The starting design is an 89-residue minibinder that lays its third and fourth helices across the C-terminal part of a BTB domain-containing protein from Caenorhabditis nigoni. Every structure and every judgement of binding here comes from computational prediction, not from measurement.

Target sequence: MLYGESAIDDSTVEGILHIGDMYATPMVVRKCEEFLLEKSKKSAKKLLEMVARYNLENLKQKCMSEIKTVADIQAVLPSNVEDLDHQILAELFKKSISLH

Starting design: MSPEEREREIERRAEEIVEIAARAAEEGDEEAEREFVRRAAEIASNALFVKVPFMLLDKIKEHPEHAEEYKELFRELIRQFEKKMAALQ

The predicted pose of the binder on its target:
Amino acid sequence: MLYGESAIDDSTVEGILHIGDMYATPMVVRKCEEFLLEKSKKSAKKLLEMVARYNLENLKQKCMSEIKTVADIQAVLPSNVEDLDHQILAELFKKSISLH
Amino acid sequence: MSPEEREREIERRAEEIVEIAARAAEEGDEEAEREFVRRAAEIASNALFVKVPFMLLDKIKEHPEHAEEYKELFRELIRQFEKKMAALQ
Repeated sequence: MLYGESAIDDSTVEGILHIGDMYATPMVVRKCEEFLLEKSKKSAKKLLEMVARYNLENLKQKCMSEIKTVADIQAVLPSNVEDLDHQILAELFKKSISLH
Repeated sequence: MSPEEREREIERRAEEIVEIAARAAEEGDEEAEREFVRRAAEIASNALFVKVPFMLLDKIKEHPEHAEEYKELFRELIRQFEKKMAALQ
């Protein structure tokens, strides 16, 4: 299913992204990622959860560039850390030692 | 195992690893350093991997005179975790 850009907002993007991922429609996934990069007001924690679930490489790079303190790292960790991708975990902790 | 029991087990295992790190960093114990590397290579859960780095950062803050020793152990922990994950491809 393809959505126009005007239909993608913070209330719809996760559902659209799930459908785009489920049906392997890269253009839909890319448009959702563009919205998340440019216009979304979602928290860094929520964005990294979506990065891990949908493998959104450009969004990952942006989120990681915005982490500047150990508190920022703590804020993005989910309650159930087993849900986080291990590469993201390693990148977060490599960043934490460079900040200290 | 209940969530509470699992959390206590993770904390206990993390405390053991960090105690080994403290002997390596604060006492220059070379056997403890080798044991730390061995324990780091065996970490299989994200929960344990998250707990140990934060505790090491606390140790660096509490013991700035040993900060470089602790930082090297921290980097080694990350190295072992990445190596393990690469091998699971």

On the binder's helix 3, Asn46 hydrogen-bonds to the backbone of target Val81, and the backbones of Asn46 and Ala47 bond to target Glu82. Binder Phe49, Val50, Pro53, Phe54 and Leu57 cover a largely nonpolar surface that includes target Val70, Leu77, Val81, Leu89 and Phe93.

From helix 4, Phe74 and Ile78 also meet target Phe93, Lys71 reaches target Ile97 and His100, and Phe81 and Met85 rest against target His86. The binder's own Glu82 forms a salt bridge with target Lys94. Each variant is built on the best design so far, called the reference, and compared with it.

N46Q+F74L is predicted to improve binding greatly. Binder Gln46, a methylene longer than asparagine, keeps the bond to the backbone of target Val81 and adds bonds to the backbones of Leu84 and His86. Leu74 gives up target Phe93 but stays on Ile97, while binder Phe54, Arg75 and Ile78 pick up target Ile73, Ile97 and Ala90, respectively. Longer reach and closer seating could both contribute, so neither swap gets sole credit. Both carry forward in the new reference.

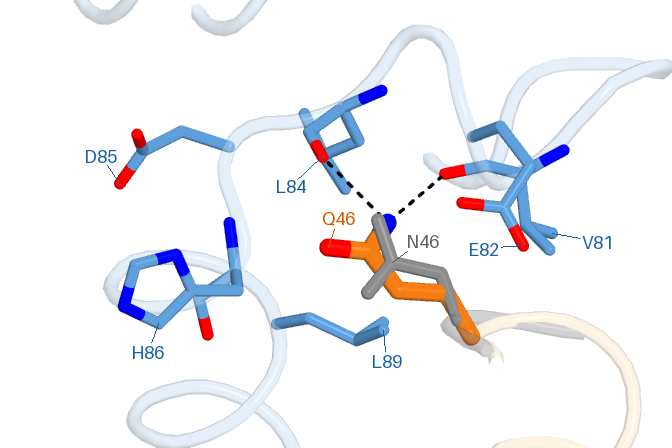
N46Q beside target Val81, Glu82, Leu84 and His86, with the old side chain gray, the new one orange and target residues blue. Dashes in these pictures mark polar contacts in a single prediction; the text counts only contacts that most of the models share.

F49Y+F81Y underperforms badly in silico, leaving no reliable model of the complex. In the reference, binder Phe49 lies against target Leu89 and Phe93, and binder Phe81 against His86. Each swap adds a hydroxyl, which may be costly to bury without a hydrogen-bond partner, though either ring could be responsible.

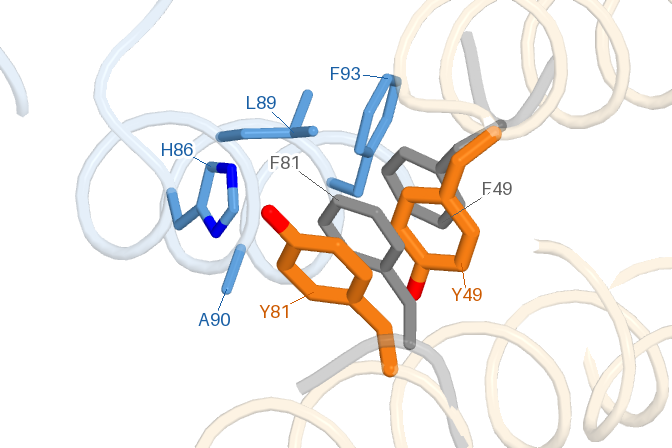
F49Y and F81Y with target His86, Leu89, Ala90 and Phe93.

S45K+F49L is expected to be a much weaker binder, and its placement is uncertain. The binder's loop residue Ser45 only grazes target Glu82, and a lysine within possible reach of that acid does not rescue the variant. Leucine at 49 remains nonpolar but may cover target Leu89 and Phe93 less well than a ring.

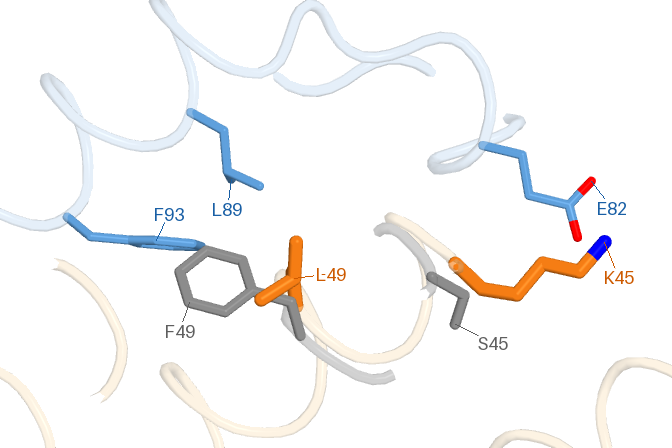
S45K and F49L near target Glu82, Leu89 and Phe93.

With L74E+R75Q, binding is predicted to be severely impaired, and no dependable pose emerges. Both original binder residues touch target Ile97. A carboxylate beside that hydrocarbon side chain is a plausible liability, and glutamine also shortens the side chain at 75.

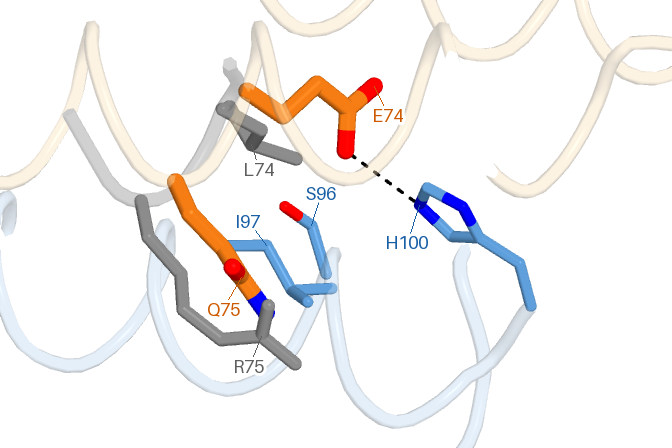
L74E and R75Q beside target Ser96, Ile97 and His100.

Q46D+V50Q also falls far short of the reference in silico, without settling into a clear binding mode. Aspartate cannot donate hydrogen bonds to the target backbone as the amide of binder Gln46 can, and it brings negative charge near target Glu82. Glutamine at 50 puts a polar group where valine nestles among target Val81, Leu89 and Phe93. Either could be enough.

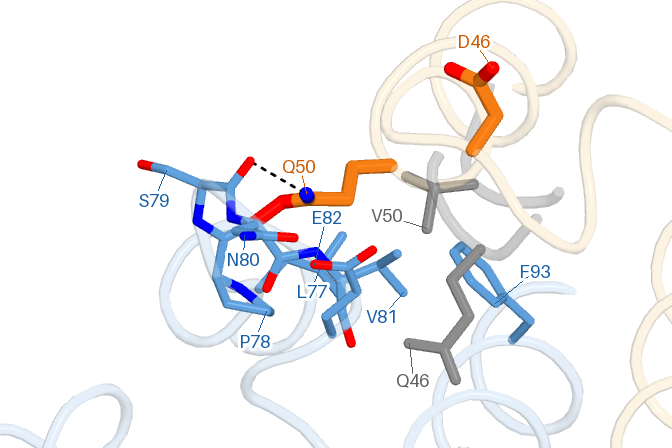
Q46D and V50Q with target Leu77, Val81, Glu82 and Phe93.

M85W+Q89L is expected to be a weaker binder, although it still docks. Binder Trp85 keeps methionine's contact with target His86 and adds a hydrogen bond to it, while the binder's terminal residue, now leucine, loses its faint touch there. Binder Gln46 shifts its bond from the backbone of His86 to the side chain. That trade may be unfavorable, but the contacts do not clearly explain the loss.

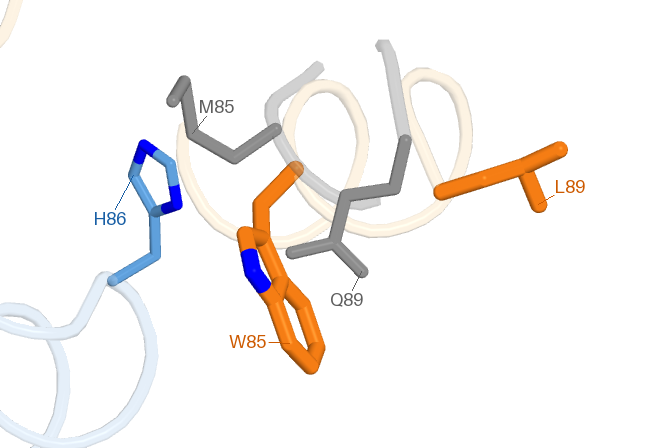
M85W and Q89L around target His86.

F54Y+M85L is predicted to impair binding sharply, and the binder cannot be placed with confidence. Binder Phe54 normally sits in a pocket formed by target Val70, Ile73, Gln74, Leu77 and Phe93, which may have neither room nor a partner for a hydroxyl. The simultaneous change to binder Met85, next to target His86, prevents a firm assignment.

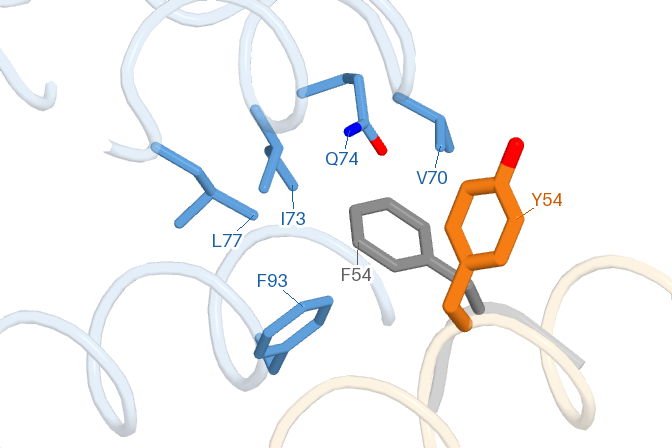
F54Y, laid onto the reference pose, among target Val70, Ile73, Gln74, Leu77 and Phe93.

V50Q+A86E underperforms by a wide margin in silico and yields no trustworthy pose. Binder Ala86 only brushes target His86, whereas Val50 lies within the nonpolar patch. Since V50Q has now fared poorly with two different partners, a polar amide against target Val81, Leu89 and Phe93 is the likelier cause.

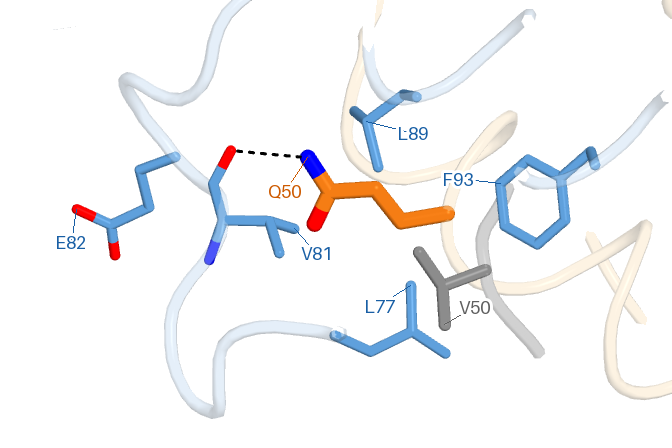
V50Q with target Leu77, Val81, Leu89 and Phe93.

A far weaker binder is expected from F54R+L57I, whose docking is also unresolved. Arginine would bring a charge into the mostly hydrophobic pocket that binder Phe54 fills. Isoleucine changes the branching of binder Leu57, beside target Val70 and Ser96, and looks like the milder swap.

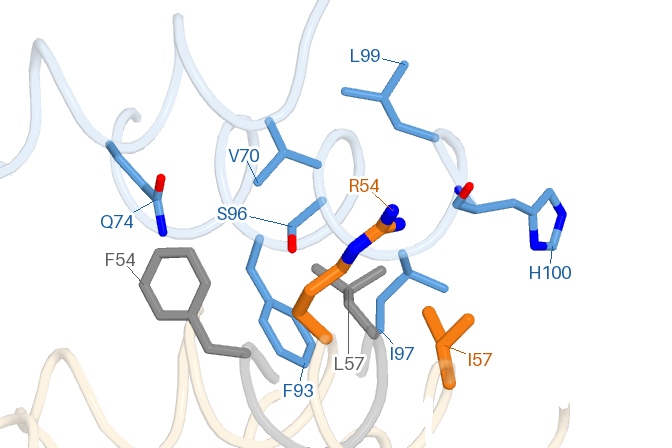
F54R and L57I near target Val70, Gln74, Phe93 and Ser96.

F54L+E82D is predicted to impair binding heavily, with no convincing complex. Leucine preserves the nonpolar character of binder position 54 but fills less space. Aspartate preserves the charge of binder Glu82 but may fall short of target Lys94. Both swaps look conservative, which suggests that size or reach matters at one site or both.

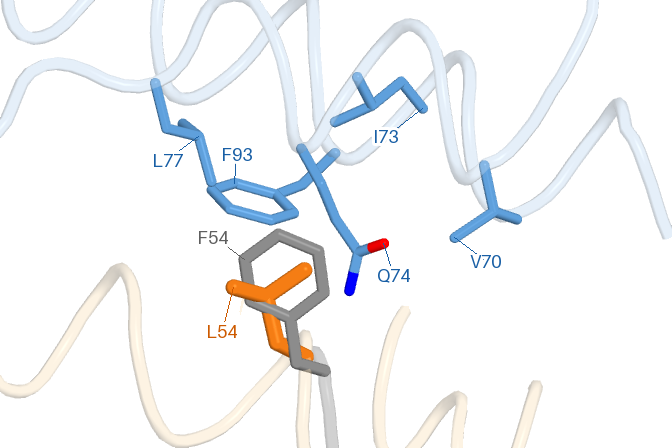
F54L among target Val70, Ile73, Gln74, Leu77 and Phe93.

In silico, S45K+L74Q greatly underperforms the reference and has no well-defined pose. Glutamine makes the binder's contact with target Ile97 polar, this time without a charge. That fits a preference for leucine at 74, but S45K, near target Glu82, also appeared in an earlier poor variant and could be harmful itself.

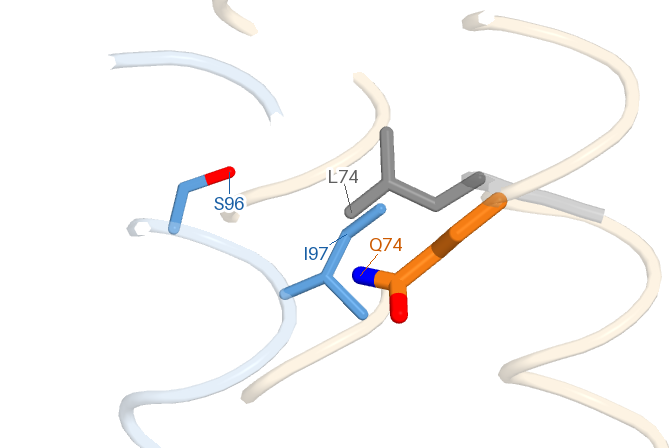
L74Q beside target Ser96 and Ile97.

Q46L+R75Q is expected to be a much weaker binder, again with an uncertain position on the target. Leucine approaches the size of binder Gln46 but cannot make its side-chain hydrogen bonds to the target loop around Leu84. Their loss is a reasonable explanation, although changing binder Arg75 may also weaken the contact with target Ile97.

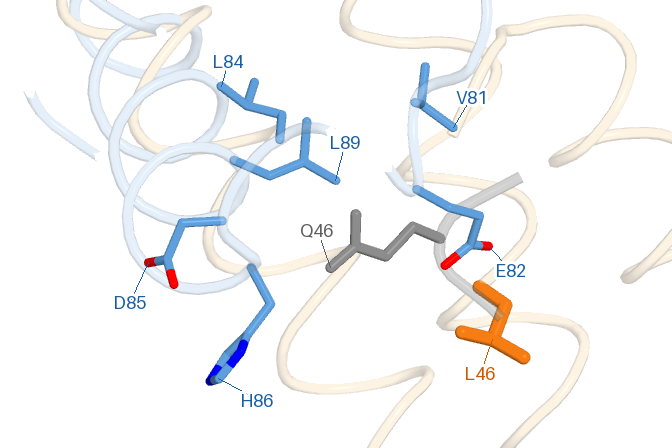
Q46L, laid onto the reference pose, beside target Val81, Glu82, Leu84 and His86.

For F54W+Q89E, the prediction is strongly impaired binding and no credible docking. Binder Gln89 is peripheral, scarcely reaching target His86, so suspicion falls on tryptophan being too bulky for the pocket by target Val70 and Leu77. Larger, smaller and charged replacements for binder Phe54 have all fared poorly, though always alongside another swap.

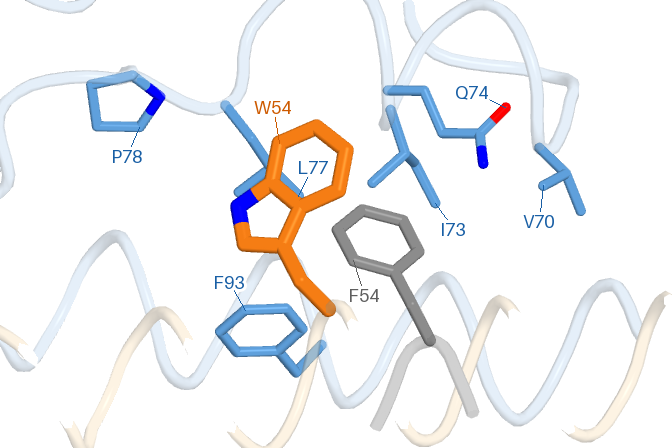
F54W with target Val70, Ile73, Gln74, Leu77 and Phe93.

P53S+L57S outperforms the reference in silico. Binder Ser53 keeps proline's contact with target Phe93, while Ser57 only skims Val70, Ser96 and His100. Binder Ile60 now meets target His100, and Lys71 lies against that residue and regains its bond to the backbone there. Removing a proline may relax helix 3, and a smaller residue at 57 may let His100 approach, but the effects are not separated. This variant becomes the reference.

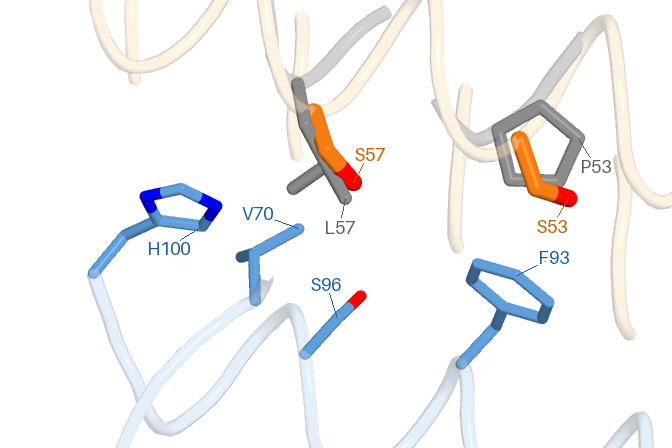
P53S and L57S with target Val70, Phe93, Ser96 and His100.

Q46T+I60Y is predicted to impair binding severely, and its pose is unreliable. Threonine is polar but probably too short to bridge the backbones of target Val81 and Leu84, as binder Gln46 does in this reference. Tyrosine at 60 might also crowd the new contact with target His100.

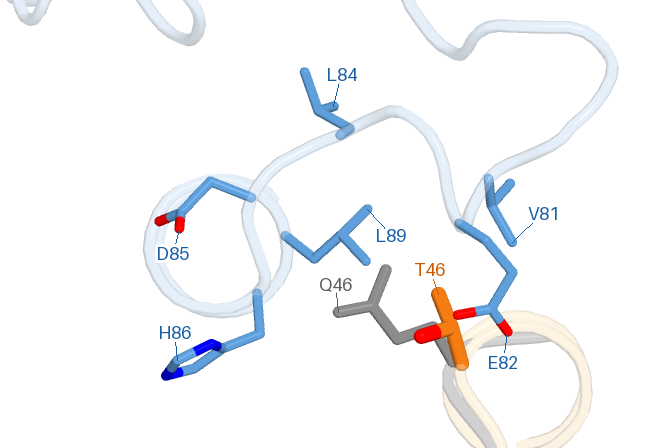
Q46T, laid onto the reference pose, near target Val81, Glu82, Leu84 and His86.

Q46N+S57L performs about as well as the reference in silico. Binder Asn46 bonds to the backbones of both target Val81 and Leu84, and Leu57 fills in against Val70, Phe93 and Ser96. Unless opposing effects cancel, either amide serves at 46 and serine is not essential at 57. That hints that F74L and P53S mattered in the earlier gains, without proving it. The reference keeps Gln46 and Ser57.

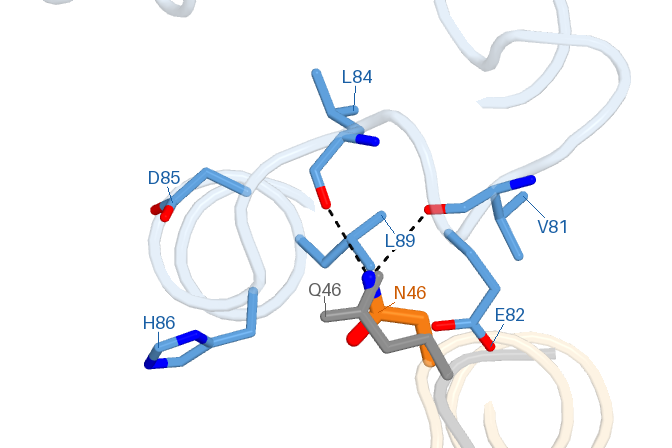
Q46N beside target Val81, Glu82, Leu84 and Leu89.

R75W+I78E is expected to be a far weaker binder, though the complex is still modelled. Binder Trp75 touches target Lys94 as well as Ile97. Glu78 stays near target Ala90 and Lys94 but loses isoleucine's contact with Phe93, and forms no salt bridge. Binder Phe54, Lys71 and Phe81 also lose target Ile73, Ile97 and His86, respectively. New hydrogen bonds from binder Ser57 to target His100 and binder Gln89 to target His86 apparently cannot repay the lost packing.

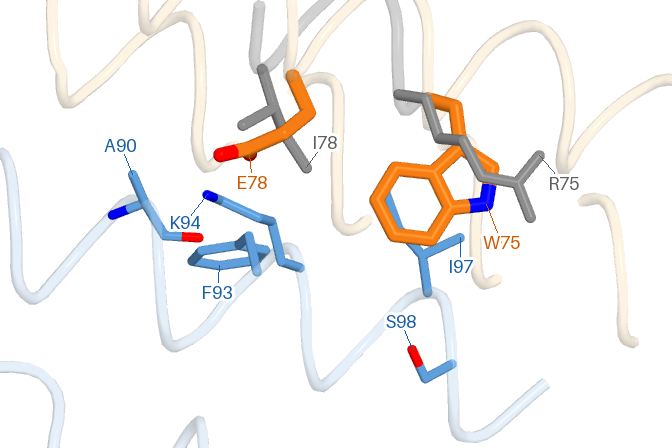
R75W and I78E with target Ala90, Phe93, Lys94 and Ile97.

Q46F+E82A is predicted to impair binding drastically, leaving the binder without a settled place on the target. Phenylalanine cannot reproduce the hydrogen bonds from binder Gln46 to the backbones of target Val81 and Leu84, and alanine cannot form the salt bridge from binder Glu82 to target Lys94. Two polar anchors go at once, and either loss could account for the result.

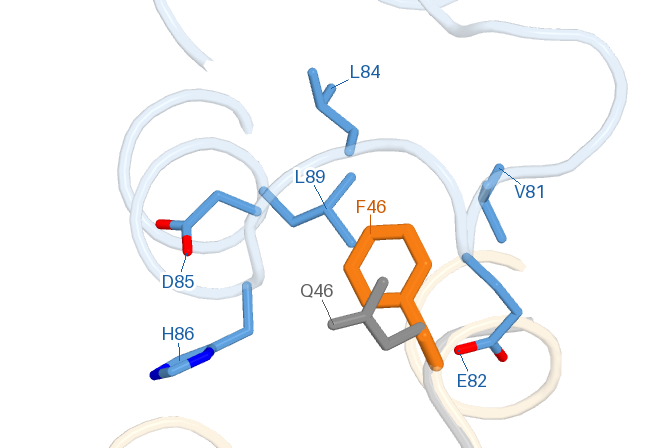
Q46F, laid onto the reference pose, beside target Val81, Glu82, Leu84 and His86.

S53E+L74W underperforms markedly in silico. Binder Glu53 stays against target Phe93 and adds a hydrogen bond to Ser96, while Trp74 spreads from Ile97 onto Ser96 and His100. Binder Gln46 and Ser57 gain contacts too, so the contacts alone do not explain the result. A charge beside target Phe93 or excess bulk at binder position 74 may carry a cost.

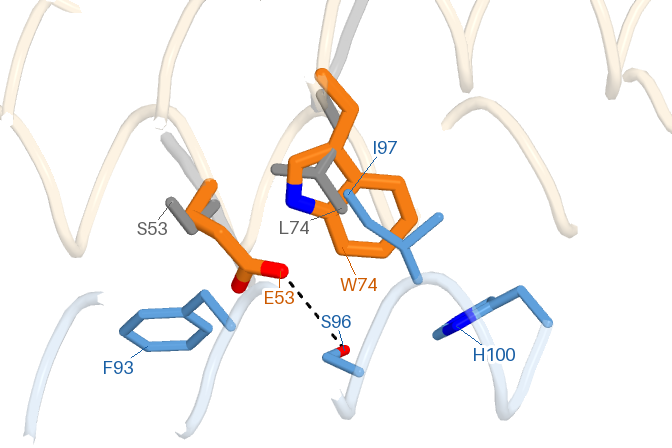
S53E and L74W with target Phe93, Ser96, Ile97 and His100.

The best design overall carries N46Q+P53S+L57S+F74L. It has a confidently modelled interface and is expected to be a much stronger binder than the starting design.

Final design: MSPEEREREIERRAEEIVEIAARAAEEGDEEAEREFVRRAAEIASQALFVKVSFMLSDKIKEHPEHAEEYKELLRELIRQFEKKMAALQ

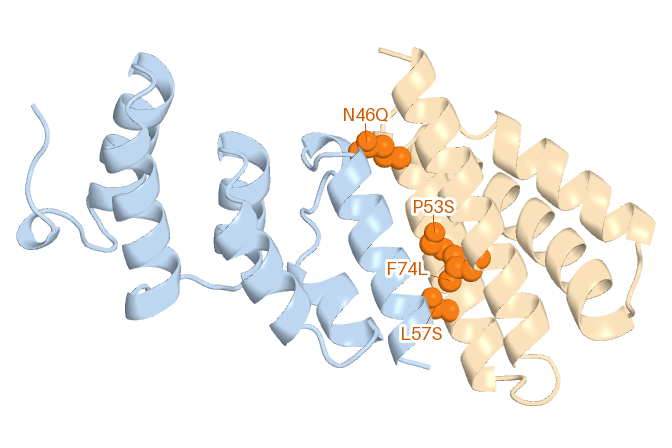
The whole final complex, with the target pale blue, the binder pale orange and the side chains that differ from the start as orange spheres.

The predictions favor a binder that covers the nonpolar surface around target Phe93 and secures its edges with polar contacts. On helix 3, that means phenylalanine at 54 for the pocket by target Val70, Ile73 and Leu77, with Phe49 and Val50 over target Leu89 and Phe93. Binder position 46 suits a neutral amide, glutamine or asparagine, that can bond to the backbones of target Val81 and Leu84. Serine fits at 53, and 57 accepts serine or leucine.

On helix 4, the favored arrangement has Leu74 and Arg75 against target Ile97, Ile78 against Phe93, Phe81 and Met85 by His86, and binder Glu82 paired with target Lys94. Binder Ile60 and Lys71 hold target His100.

The predictions argue against polar or charged side chains at binder positions 50, 74 and 78, against replacing Phe49 or Phe54, and against losing the amide at 46. Variants that add tryptophan fare worse even when they gain contacts. Because every swap came with a partner, these preferences are inferences, best supported at 46 and 54, where several chemistries point the same way.